# Swapping side chains on a minibinder for a putative pyridoxamine 5'-phosphate oxidase domain

An isoleucine juts from a strand of the target, offering a greasy perch to a binder's phenylalanines and leucine. It belongs to an Actinomycetota protein containing a putative pyridoxamine 5'-phosphate oxidase domain, paired here with a 75-residue minibinder. Every structure and binding outcome below is computed from a model, not measured.

Target sequence: MSVRIDPTQVAGAVARRPFAYVITVSSDDGPHVRAVVAQWLGESFVARVGRRTTNNVEETGTATIVWPPLSVGERRHEYDDHTVIADCSAKCRDNGDSHELTAKPKGAVWHRPAK

Starting binder: EEIEFAAVLVRLDEDGEIETAYLFIRTEDSVQLFPVEVEPLEDPDTGEVTFEYGGREYSATIVFEDDDAVVRLVR

Modelled complex:
Amino acid sequence: MSVRIDPTQVAGAVARRPFAYVITVSSDDGPHVRAVVAQWLGESFVARVGRRTTNNVEETGTATIVWPPLSVGERRHEYDDHTVIADCSAKCRDNGDSHELTAKPKGAVWHRPAK
Amino acid sequence: EEIEFAAVLVRLDEDGEIETAYLFIRTEDSVQLFPVEVEPLEDPDTGEVTFEYGGREYSATIVFEDDDAVVRLVR
Repeated sequence: MSVRIDPTQVAGAVARRPFAYVITVSSDDGPHVRAVVAQWLGESFVARVGRRTTNNVEETGTATIVWPPLSVGERRHEYDDHTVIADCSAKCRDNGDSHELTAKPKGAVWHRPAK
Repeated sequence: EEIEFAAVLVRLDEDGEIETAYLFIRTEDSVQLFPVEVEPLEDPDTGEVTFEYGGREYSATIVFEDDDAVVRLVR
């Protein structure tokens, strides 16, 4: 079950979430997943990623970011048991051994998993 | 409705063991996320997830490379 989040409100929605997953796809390989700490800077999330994420983003210009629910003991509010899923336009910078993802949310939802 | 892709989202503990795992399913019209158990295989860098979607059974092989995961869906 999914409830829409306005893209401009995603940063507030995930402010208490300590980490996220970046999912990227390519035409040749299956999906690739990397756990990240995503920081909101202006109008985009920024995160450190690796070579596979960078290559996939260079091919597609997109990424999906998933913030899992808060742990049961940390839940205080109505949507704390929901996952946040954001579809983003994305780009990466290559600084030698480190890569930086910049991902701008284009659409997002509160998602409550089925049992 | 056909799966465009599926991914497994894992969190490891400090010993490198899977602490939690979720199955992410994307179709043309939707996304869904389920808690899931990853079955270890003989190769320590691989695991398997089986699931049902749309009346069909699927399996996915997860290959861990460094700190990332690559998922290959097999029916």

That isoleucine is target I23, and binder F5, L9 and F24 all rest against it. The binder's sixth strand pairs with the target backbone at P31 and V33, while salt bridges reach target R34, R52 and D87. Each variant applies its swaps to the current lead, the best binder so far.

## L9→I + D68→N

Our model suggests that L9→I + D68→N hinders recognition of the target. Binder L9 normally nestles among target Y21, I23, V33 and V66, while D68 hydrogen-bonds to target H32 and forms a salt bridge with R34. The variant cannot be placed reliably, and either isoleucine's different branching or the lost charge could be responsible.

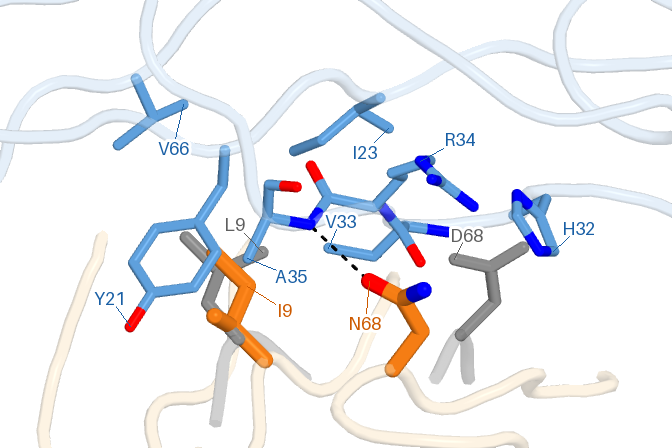
L9→I + D68→N near target Y21, I23, H32, V33, R34 and V66, with old side chains gray, new ones orange and target residues blue. The close-ups each come from a single predicted structure, whose polar contacts are dashed; some don't hold up in repeat predictions, and the text doesn't count them.

## L33→A

L33→A is predicted to render the binder far less potent at binding the target. On the third strand, leucine leans on target T83, and its backbone hydrogen-bonds to H111. With alanine, no dependable binding arrangement emerges, suggesting that the starting binder relies on this bulk.

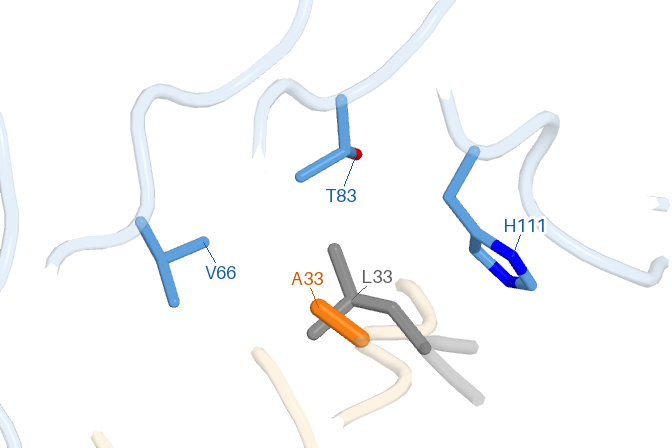
L33→A beside target V66, T83 and H111.

## L33→M

With L33→M in place, the binder roughly matches the current lead in predicted affinity. Methionine still touches target T83, reaches P68, and trades the backbone bond to H111 for one to A114. Another long hydrophobic side chain seems an even exchange, and leucine stays.

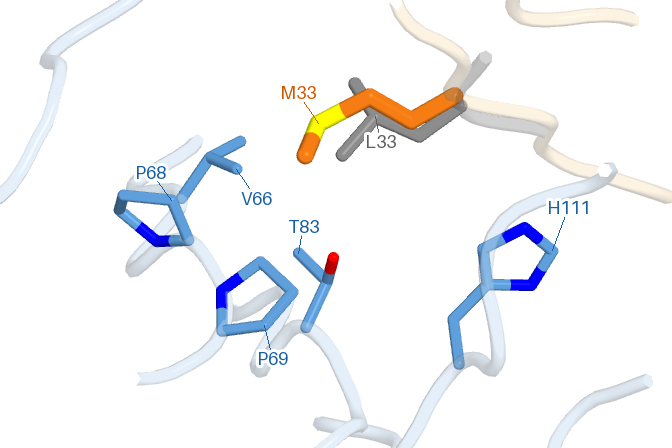
L33→M among target V66, P68, P69, T83 and H111.

## E65→V

Compared with the current lead, the binder carrying E65→V shows a loss of predicted affinity. This fifth-strand glutamate forms a salt bridge with target R52. Short, uncharged valine makes no lasting contact, so the missing charge pair is the likely cost.

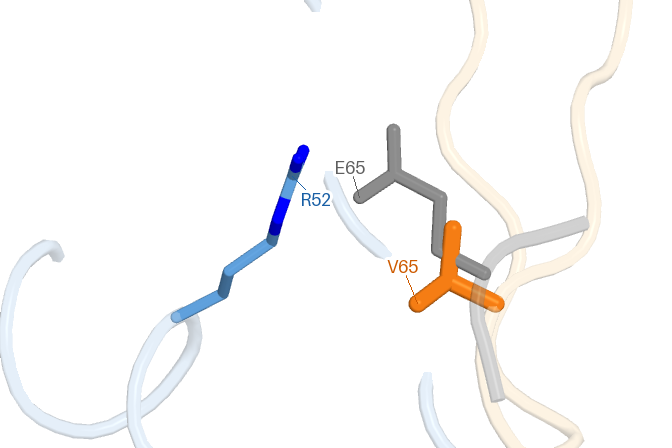
E65→V opposite target R52.

## V31→G

With V31→G, the modelled binder appears to bind far less tightly. The third-strand valine rests on target I85, whereas the glycine variant finds no convincing fit. Glycine removes the side chain and loosens the backbone, which may unsettle the strand.

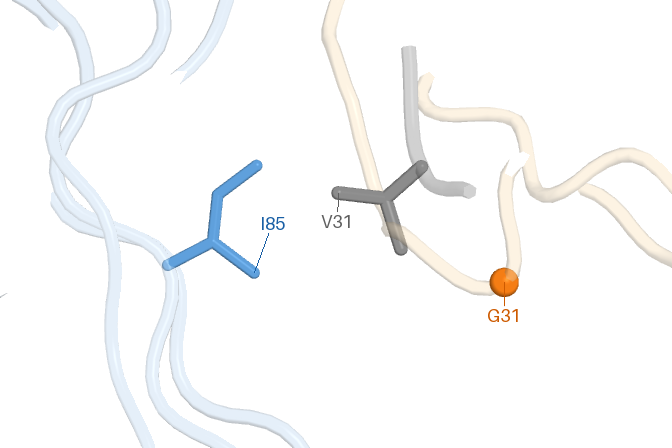
V31→G near target I85, with the variant laid onto the earlier design's pose.

## F24→V

Our model suggests that F24→V severely hinders recognition. From the second strand, the phenylalanine ring spans target I23, V66 and I85. Valine is probably too short to cover that hydrophobic patch, though the variant's placement is uncertain.

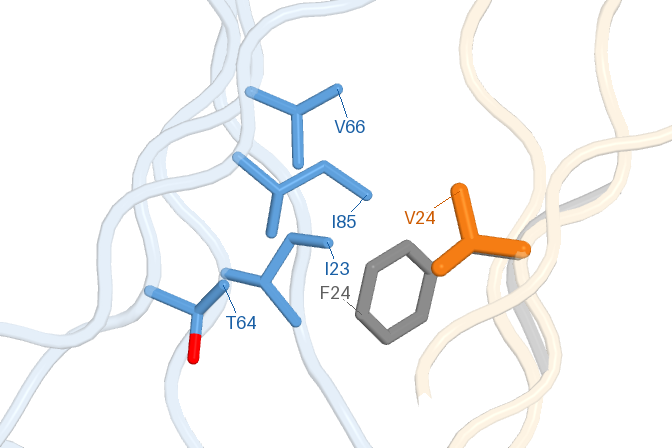
F24→V against target I23, T64, V66 and I85.

## V71→T

V71→T renders the binder far more potent in the prediction, making this variant the current lead. Both residues form the same backbone hydrogen bond from the sixth strand to target P31, so the local contact does not explain the gain.

Elsewhere, binder T20 gains a hydrogen bond to target Y21, Y22 meets target P68, and E65 presses against target R52. Binder V10 and L33 lose their backbone bonds to the target, and V70 leaves R52. Threonine keeps valine's strand-friendly branching while adding a hydroxyl, and may change how the binder settles.

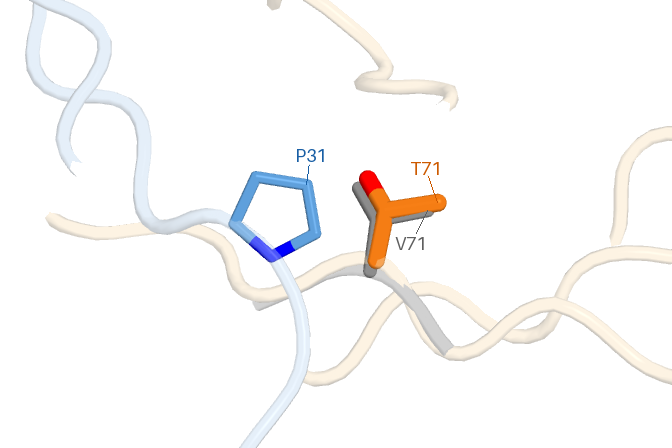
V71→T beside target P31.

## Q32→T

With Q32→T in place, the binder outperforms the current lead in the model, and the swap is kept. Glutamine only grazes target H111 and A114, and threonine has no consistent partner. However, binder F24 now reaches target T64 and L33 rests on target H111, while T20 loses its hydrogen bond. Threonine may help indirectly by steadying the third strand.

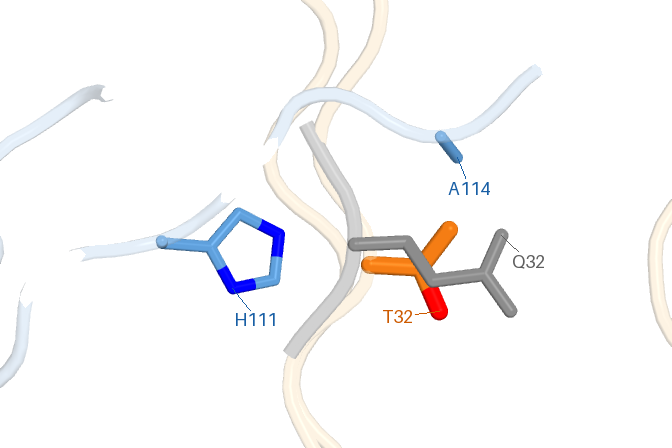
Q32→T near target H111 and A114.

## F24→T

Against the current lead, the binder carrying F24→T shows a large loss of computed affinity. The ring covers target I23, T64, V66 and I85, and without it the model cannot settle on a complex. Threonine and valine both fare badly here, pointing to lost size and shape more than added polarity.

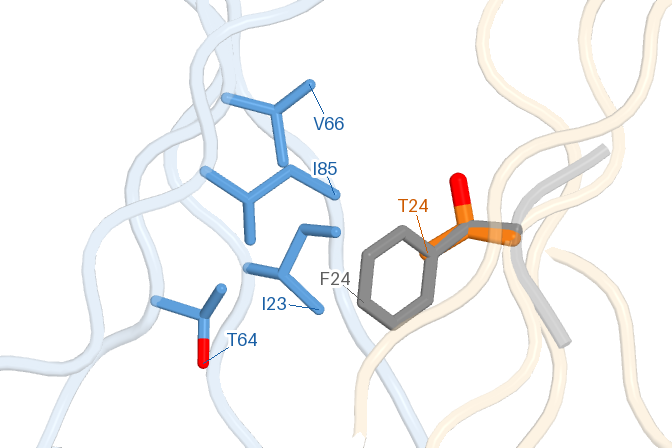
F24→T facing target I23, T64, V66 and I85.

## R26→Y + V31→L

With R26→Y + V31→L, the binder is predicted to bind much less tightly. Second-strand R26 hydrogen-bonds to target T64 and pairs with D87, while binder V31 only brushes target I85 and H111. No reliable arrangement emerges for the variant. Tyrosine cannot replace the salt bridge and leucine may crowd its neighbors, but the effects cannot be separated.

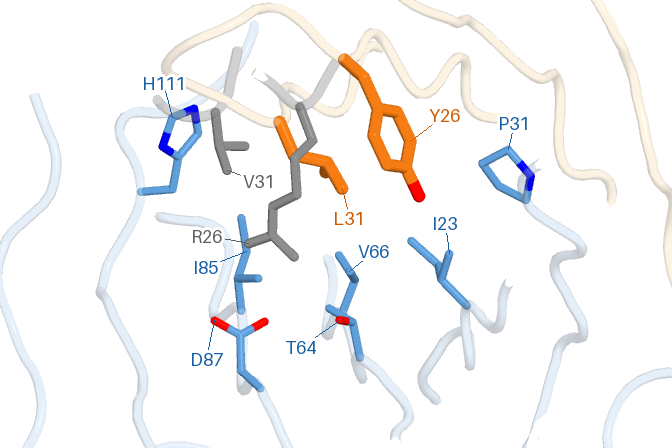
R26→Y + V31→L around target T64, I85, D87 and H111.

## V31→A + A69→V

Our model suggests that V31→A + A69→V enhances recognition, and both swaps carry forward. Binder A31 still skims target I85 and H111, and V69 preserves the backbone bond to target V33. Binder R11, R26 and L33 lose contacts with target A35, T64 and H111, respectively, so the contacts do not account for the gain. Valine's preference for strands might help at position 69, but neither swap is tested alone.

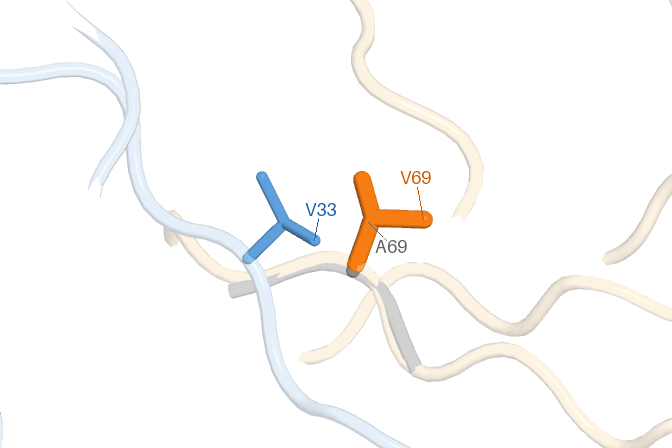
A69→V alongside target V33.

## L33→Q + R72→H

L33→Q + R72→H is expected to make the binder less potent. Glutamine gives up leucine's contact with target V66, although it hydrogen-bonds to T83 and adds backbone bonds to H111 and A114. On the sixth strand, histidine loses arginine's salt bridge to target D29 and scarcely reaches D29 or G30. Binder F34 gains target A114, while Y22 leaves target P68. The new bonds apparently fail to repay the lost charge pair and packing.

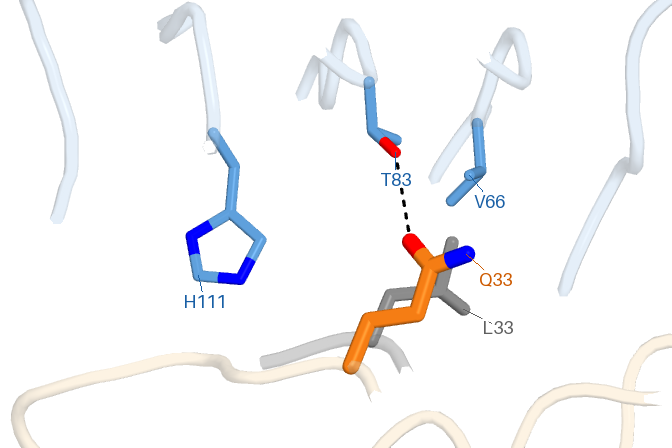
L33→Q beside target V66, T83 and H111.

## D67→E

With D67→E in place, the binder is about level with the current lead in modelled binding. Either acid forms a salt bridge from this loop to target R34. Glutamate also lies against the arginine, to no evident benefit, so aspartate stays.

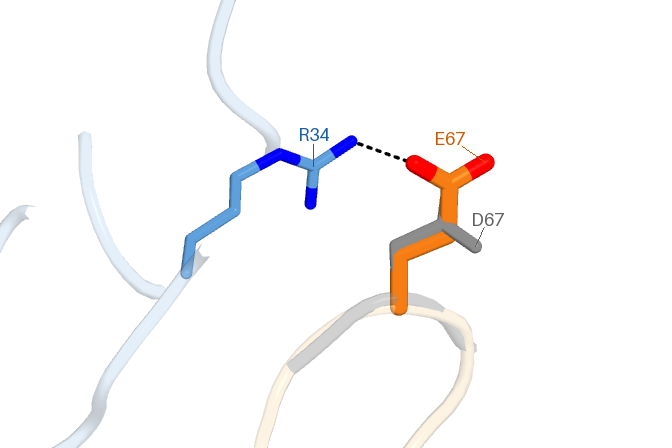
D67→E next to target R34.

## F5→Y + L33→A

Compared with the current lead, the binder carrying F5→Y + L33→A gains predicted affinity, and both swaps are kept. On the first strand, tyrosine retains phenylalanine's contacts with target I23, V25 and P31. Alanine surrenders packing against target V66 and T83 but gains a backbone bond to H111. Binder Y22 also reaches target P69, and R26 regains its bond to target T64.

L33→A alone is very costly in the starting binder. Either Y5 or the swaps adopted in between may change what position 33 needs.

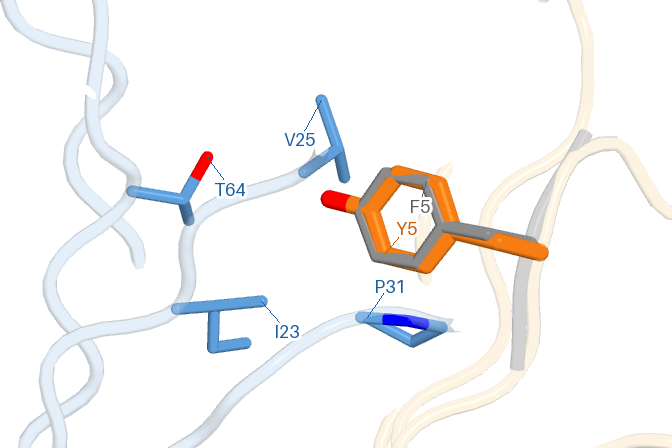
F5→Y near target I23, V25, P31 and T64.

## L9→W + R11→I

With L9→W + R11→I, the binder appears to bind less tightly in the model. Tryptophan keeps target Y21, V33 and V66 but exchanges I23 for P68. Farther along the first strand, isoleucine also meets P68, losing arginine's packing against target F19 and backbone bond to Y21. The proline contacts seem poor compensation, though either swap could be responsible.

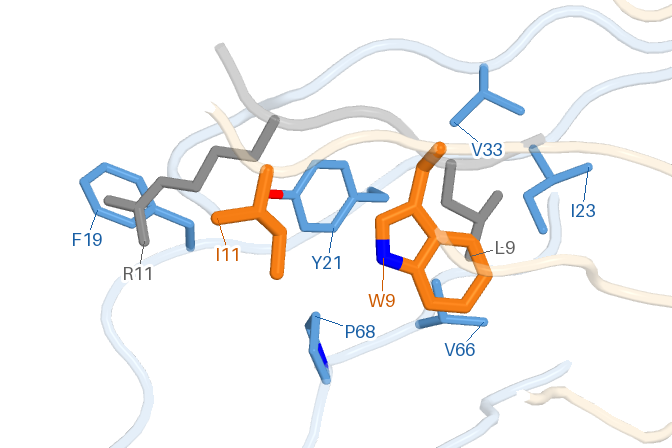
L9→W + R11→I among target F19, Y21, I23, V33, V66 and P68.

## T32→P + F34→L

Our model suggests that T32→P + F34→L greatly hinders recognition. In the current lead, T32 hydrogen-bonds to target H111 and F34 rests on target P113. Proline touches target G107 instead, leucine finds no stable partner, and binder F24 loses target T64. Proline lacks both a hydroxyl and a backbone NH and may distort the strand; losing the ring could add to the damage.

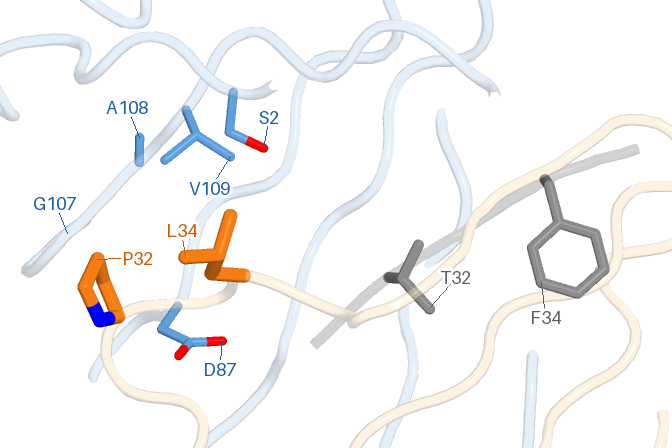
T32→P + F34→L near target G107, A108 and V109, with the old binder laid onto the new pose.

## V70→I

V70→I leaves the binder's predicted potency about unchanged. The sixth-strand valine touches target G30 and H32, while isoleucine keeps only H32. Binder E65 also no longer sits near the like-charged target D29, so the effects may cancel. Valine stays.

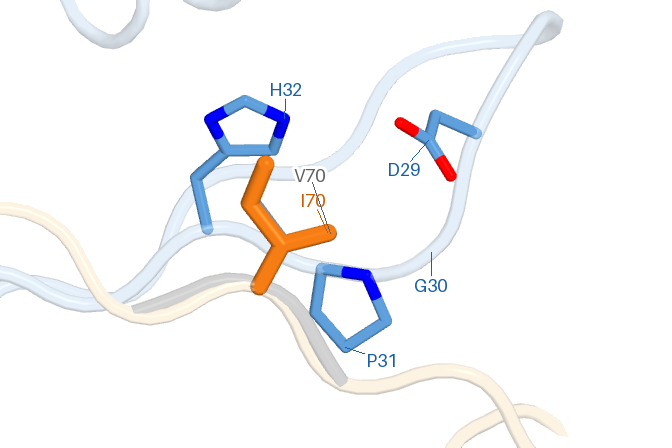
V70→I beside target D29, G30, P31 and H32.

## The final design

The best design combines F5→Y + V31→A + Q32→T + L33→A + A69→V + V71→T. It is predicted to bind far better than the starting binder, with a confidently modelled interface.

Final binder: EEIEYAAVLVRLDEDGEIETAYLFIRTEDSATAFPVEVEPLEDPDTGEVTFEYGGREYSATIVFEDDDVVTRLVR

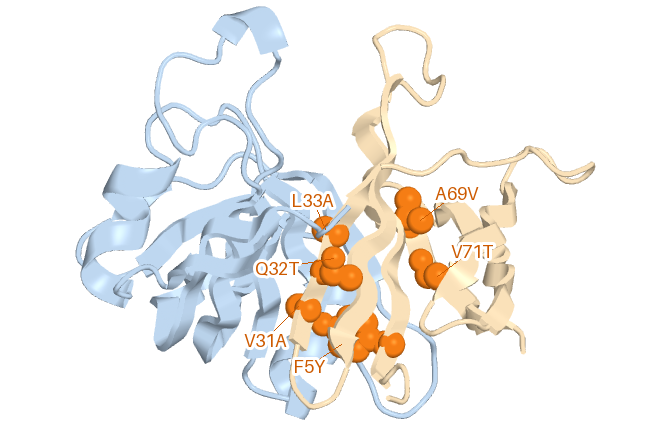
The final complex, with the target pale blue, the binder pale orange and side chains that differ from the start as orange spheres.

## What this target wants

The predictions favor hydrophobic cover around target I23 and V66: a large ring at binder position 24, leucine at 9 and an aromatic at 5. Binder Y22 and F34 add rings against target prolines. The favored design also matches charges, with binder R26 and R72 facing target D87 and D29, E65 facing target R52, and acids at 67 and 68 facing target R34.

Where the backbones pair, the model prefers threonine at binder position 71 and accommodates valine at 69. On the third strand it favors threonine at 32, while alanines at 31 and 33 succeed in combination with other swaps. The predictions argue against shrinking F24, placing glycine at 31 or removing the acid at 65. With less certainty, because those swaps come in pairs, they also discourage proline at 32, tryptophan at 9 and giving up the other salt bridges.